A proline on a helix of the Prop effector from Enterobacteriaceae sat at the heart of this binding site, surrounded by aromatic side chains from a nanobody.

Target sequence: MTKRQRKNRKRINRLVEHWPELFNREKPQPLKVEIPDDLIQAIAIRELAFSAGALRAAVASYVQSPRYYRALMAGGARYDLKGQPCGEMTPQEQKEAETRLMVLNDRQKARKPR

Starting nanobody: EVQLVESGGGLVQPGGSLRLSCAASGFDFSNYYMSWVRQAPGKGLEWVAVISPRSRYIDYVDSVKGRFTISRDNAKKSLYLQMNSLRAEDTAVYYCARDIFYTGGDYDPDLLVRGQGTLVTVSS

Every complex described here was a computed model, and every binding outcome a prediction rather than a measurement. Residues were numbered sequentially along each chain, not by an antibody convention.

That proline, target P36, touched binder Y33 in CDR1 and F101 and Y102 in CDR3. Around them, binder aspartates paired with target R11, R56 and R107, and binder arginines with target E34 and E96. Each trial made replacements in the parent, the best nanobody up to that point.

## Trial 1: F101M+D110S

F101M+D110S was expected to hurt. In the parent, F101 lay against target L31, V33, I35, P36, V59 and V63, while D110 formed a salt bridge with target R107. The variant could not be placed reliably. Losing either the rigid ring or the charge might have been responsible.

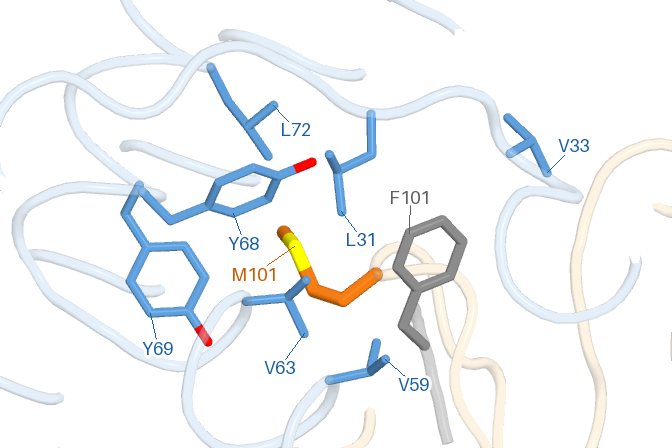
F101M laid onto the parent's pose near target L31, V33, V59 and V63, with the old side chain gray, the new one orange and target residues blue. Only one of the repeated predictions is pictured each time, with dashes for its possible hydrogen bonds; only those that persist from model to model count as bonds in the text.

## Trial 2: D108Q

With D108Q, predicted affinity fell. Binder D108 had also paired with target R107. Glutamine offered hydrogen bonding but no charge, so a lost salt bridge was a plausible cause, although the variant's pose was too uncertain to confirm it.

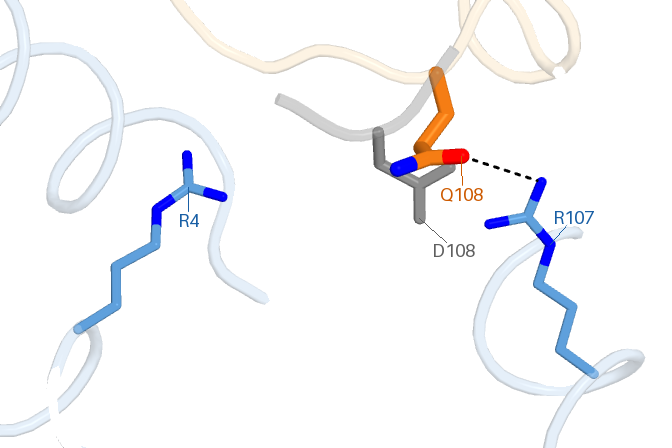
D108Q beside target R4 and R107.

## Trial 3: L111T

The L111T variant was expected to be a weaker binder. Leucine had rested on target Q64, R100 and V103, with a backbone hydrogen bond to R100. No dependable pose emerged, but the shorter, more polar threonine probably covered this surface less well.

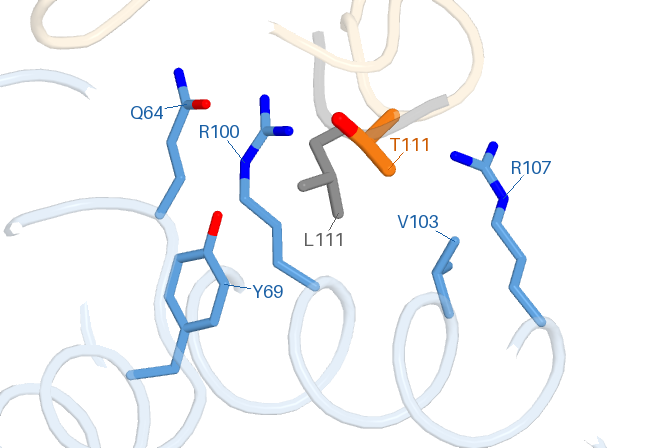
L111T among target Q64, Y69, R100 and V103.

## Trial 4: F27R

F27R left predicted affinity about level, and the parent was retained. Neither side chain made lasting contact with the target, which probably explained the tolerance. Elsewhere, binder Y33 lost its hydrogen bond to target D37 and gained packing on V33, while binder Y57 settled against target D37.

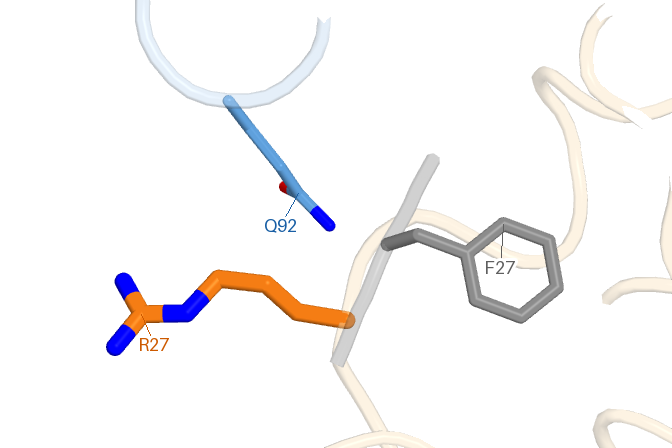
F27R near target Q92.

## Trial 5: R98T+D106N

Predicted affinity fell with R98T+D106N. Binder R98 had formed a salt bridge with target E96, and binder D106 with target R11. Both replacements removed a complementary charge, but their effects could not be separated, and the new pose was uncertain.

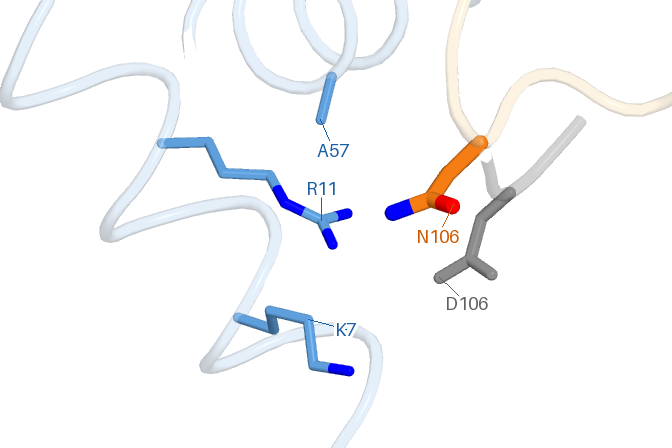
D106N with target K7, R11 and A57.

## Trial 6: Y33K

Y33K was expected to hurt. The tyrosine had leaned on target P36 and hydrogen-bonded to D37. Lysine might have seemed a natural partner for that aspartate, yet the variant had no trustworthy pose. A ring against the proline was perhaps worth more than an added positive charge.

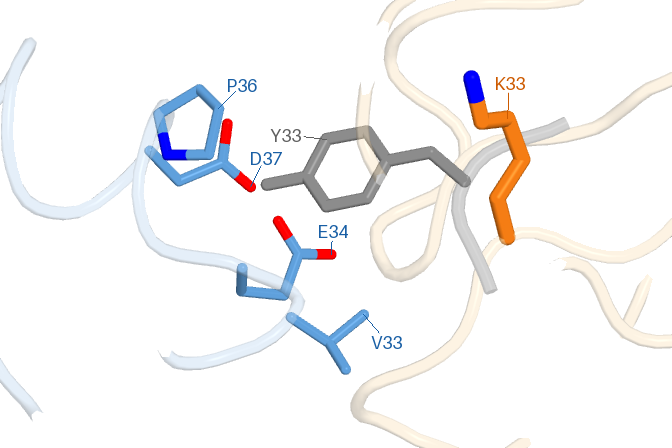
Y33K beside target V33, E34, P36 and D37.

## Trial 7: G104E

G104E was expected to make little difference and was not kept. Glycine had grazed target R56, whereas glutamate found no stable partner. New packing by binder I100 on target P36 and V63, and by binder T103 on target A57, brought no net predicted gain.

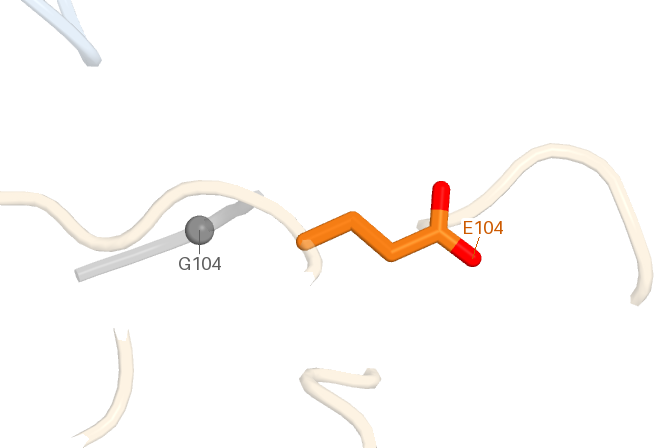
G104E, with the parent laid onto the variant's pose.

## Trial 8: Y102W

Y102W was expected to help, and the variant became the parent. Tyrosine had touched target P36 and R56; tryptophan kept these and also reached I40, L55 and V59. Its larger ring system apparently filled more of this mostly hydrophobic pocket. Binder T103 gained packing on target A60 and Q64, and binder D106 on target A57, although binder L111 lost its backbone hydrogen bond to target R100.

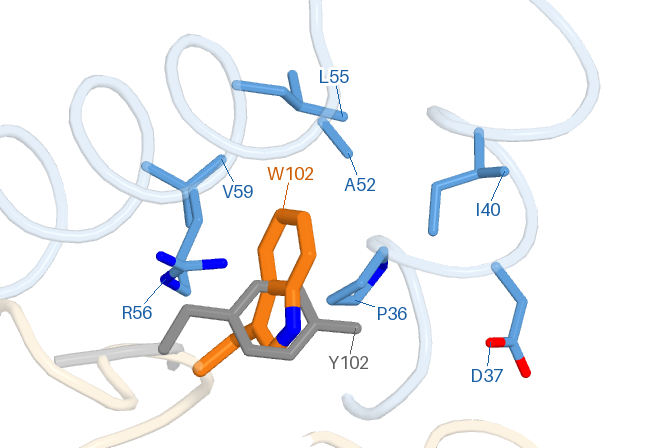
Y102W among target P36, I40, L55, R56 and V59.

## Trial 9: Y33R+Y107N

Predicted affinity fell sharply with Y33R+Y107N. Binder Y33 had covered target P36, while binder Y107 only brushed target Q64. The variant's contacts could not be established. The earlier Y33K result cast suspicion on the loss of ring packing at position 33, but Y107N could also have contributed.

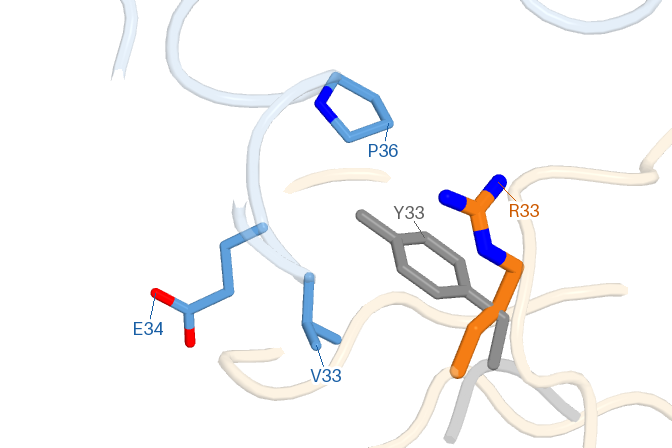
Y33R near target V33, E34 and P36.

## Trial 10: T103Q+D106Q

The T103Q+D106Q variant was expected to be a weaker binder. Glutamine at 103 kept contact with target Q64 but lost A60. Binder D106 had made a salt bridge to target R56, packed against A57 and formed a backbone hydrogen bond with Q64; its replacement merely skimmed Q64. Binder I100, D108 and L111 also lost contacts with target Q64, suggesting a wider loosening of CDR3.

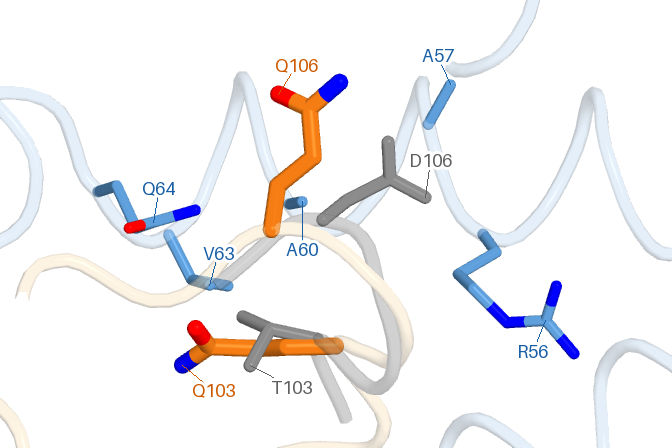
T103Q+D106Q beside target R56, A57, A60 and Q64.

## Trial 11: W102D+T103N

W102D+T103N was expected to hurt. Aspartate gave up the tryptophan's pocket contacts and only grazed target R56, A60 and Q64, while binder position 103 shifted from target A60 and Q64 to A57. Binder F101 lost target L31, V33 and V63 but gained R56, and binder Y33 gained a hydrogen bond to the target D37 backbone. A small charged group probably suited the pocket poorly, though it was not tested alone.

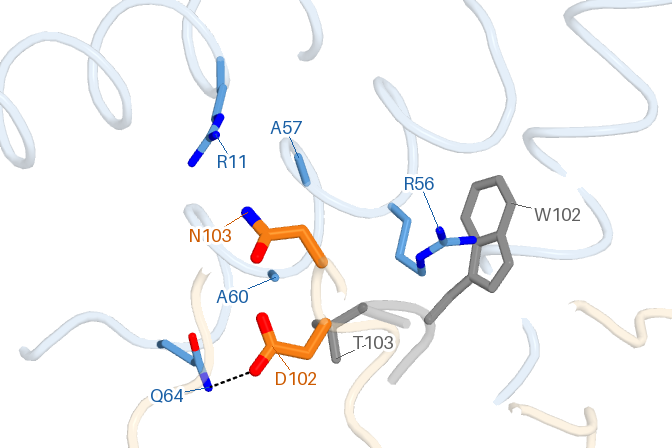
W102D+T103N near target R56, A57, A60 and Q64, with the parent laid onto the new pose.

## Trial 12: I100F

After I100F, predicted affinity fell. Isoleucine had rested against target Q64, whereas phenylalanine met V63 instead. Binder D106 lost its packing on target A57, and binder L111 on target Q64, so the extra bulk may have disturbed its neighbors.

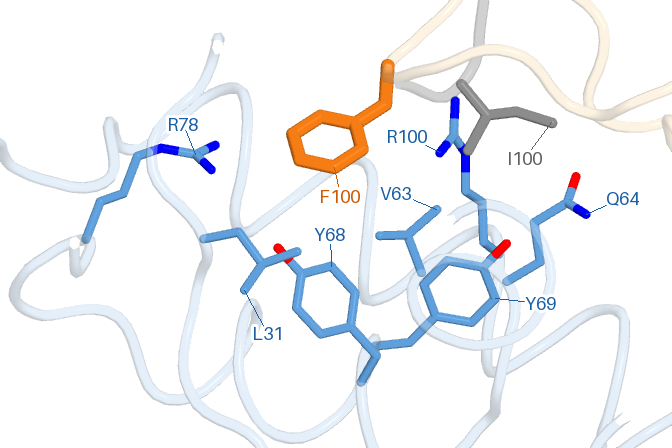
I100F among target V63, Q64, Y69 and R100.

## Trial 13: P53L+L111N

P53L+L111N was expected to give a weaker binder. Leucine at 53 kept target E34 and added V33. Binder L111, however, had spanned target Q64, Y69, R100, V103 and L104, of which asparagine retained only R100. Together with L111T, this pointed to lost hydrophobic packing as the likelier cause.

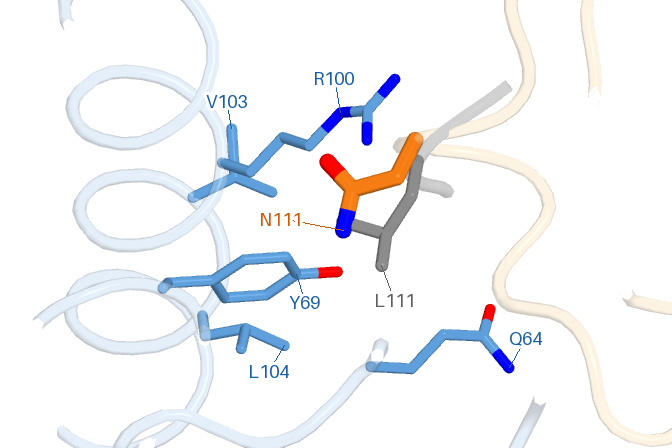
L111N with target Q64, Y69, R100, V103 and L104.

## Trial 14: Y57L

With Y57L, predicted affinity rose, and the replacement was carried forward. In the parent, this CDR2 tyrosine touched target I40; leucine reached P36 and D37 as well. Binder Y33 also gained packing on target V33 and a hydrogen bond to its backbone. The compact, branched side chain seemingly allowed a closer fit.

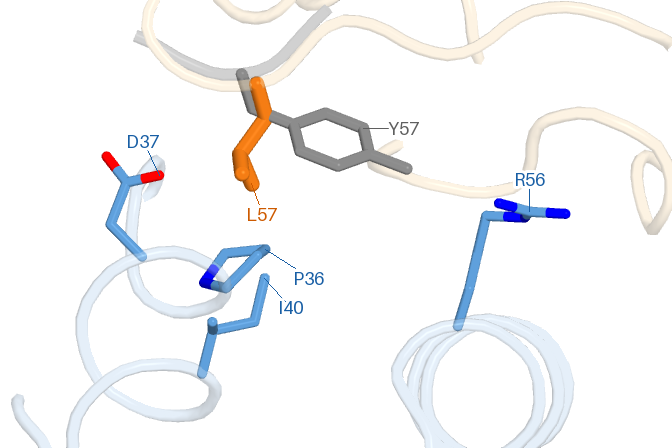
Y57L beside target P36, D37, I40 and R56.

## Trial 15: D99R

D99R was expected to hurt badly. The aspartate had only lightly touched target R100, and arginine made no persistent contact. Binder Y32 lost its hydrogen bond to target E96, and binder L57 its packing on target D37, although a close approach between the like charges of binder R98 and target R100 also disappeared. The contacts did not fully explain so large a drop; charge repulsion or an altered loop shape might have.

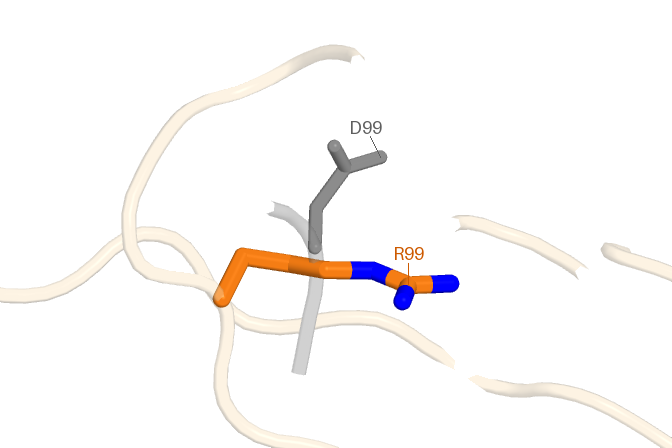
D99R in close-up, with no target residue near enough to draw.

## Trial 16: N31T

Predicted affinity was essentially unchanged by N31T, so the parent stood. Asparagine had brushed target V33 and E93, and threonine brushed only V33. Such marginal contacts probably contributed little.

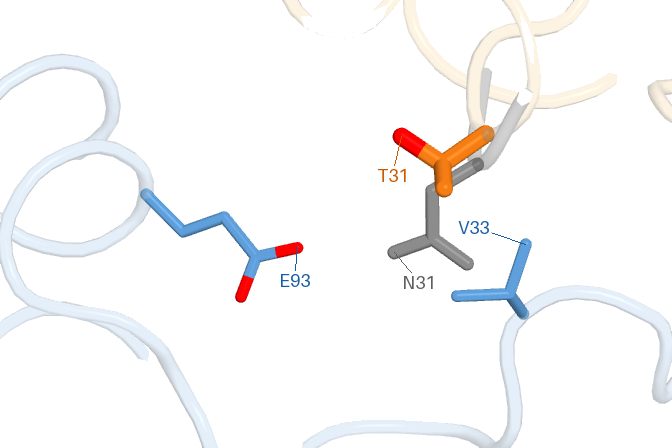
N31T near target V33 and E93.

## Trial 17: Y107F+P109E

The Y107F+P109E variant was expected to be a stronger binder and became the parent. Either ring at 107 only grazed target Q64, and neither residue at 109 held a target contact. The binder's own R56 lost packing on target D37. These contacts did not explain the gain, and neither replacement could be credited alone.

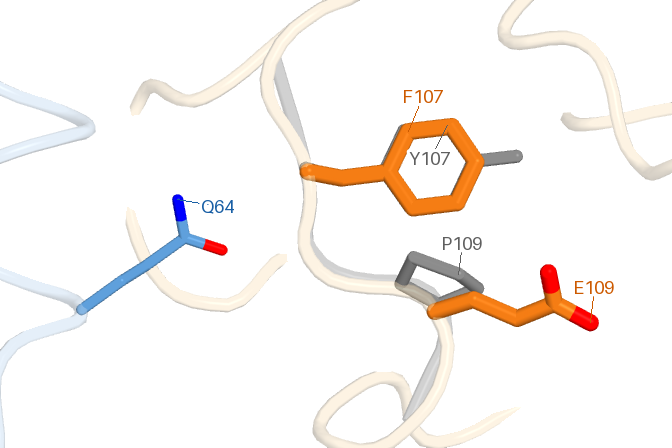
Y107F+P109E with target Q64.

## Trial 18: W102F

W102F was expected to hurt. Phenylalanine kept target P36 and R56 but no longer reached I40 or L55, and binder T103 lost a backbone hydrogen bond to target R56. Like the original tyrosine, it appeared too small to fill the pocket.

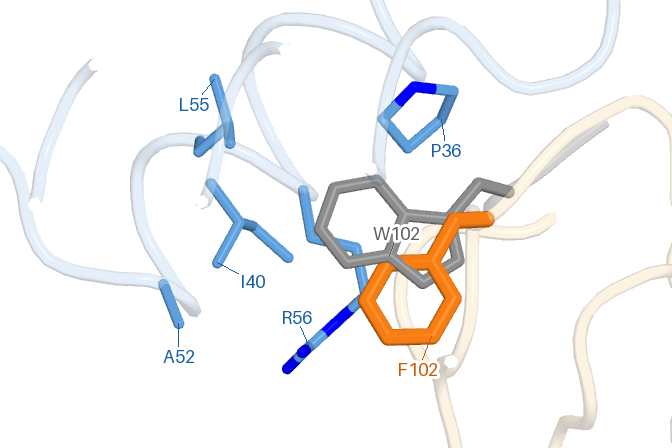
W102F among target P36, I40, L55 and R56.

## The final design

The best design carried Y57L+Y102W+Y107F+P109E. It had a confidently modeled interface and was expected to be a far stronger binder than the start.

Final sequence: EVQLVESGGGLVQPGGSLRLSCAASGFDFSNYYMSWVRQAPGKGLEWVAVISPRSRLIDYVDSVKGRFTISRDNAKKSLYLQMNSLRAEDTAVYYCARDIFWTGGDFDEDLLVRGQGTLVTVSS

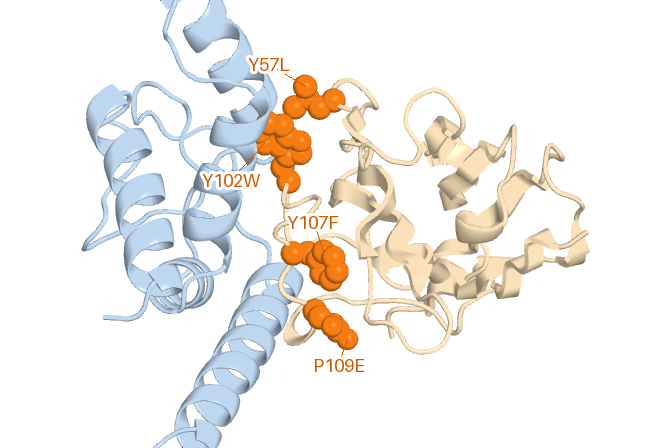
The final complex, with the target pale blue, the binder pale orange and the side chains of Y57L+Y102W+Y107F+P109E as orange spheres.

The predictions favored a close hydrophobic fit around target P36, supplied by binder Y33, L57, F101 and W102. Size had to match position: tryptophan outdid smaller rings at 102, whereas leucine at 57 and isoleucine at 100 outdid aromatics. Binder L111 covered a further patch around target R100 and V103, and binder F107 and E109 were favored as a pair for unclear reasons.

Around this core, the models favored keeping complementary charges: binder D108 and D110 for target R107, binder D106 for target R11 and R56, and binder R98 for target E96, though only D108 was tested alone. In the binder, they argued against positive charge at 33 or 99, small polar residues at 102 or 111, and neutralizing those salt bridges.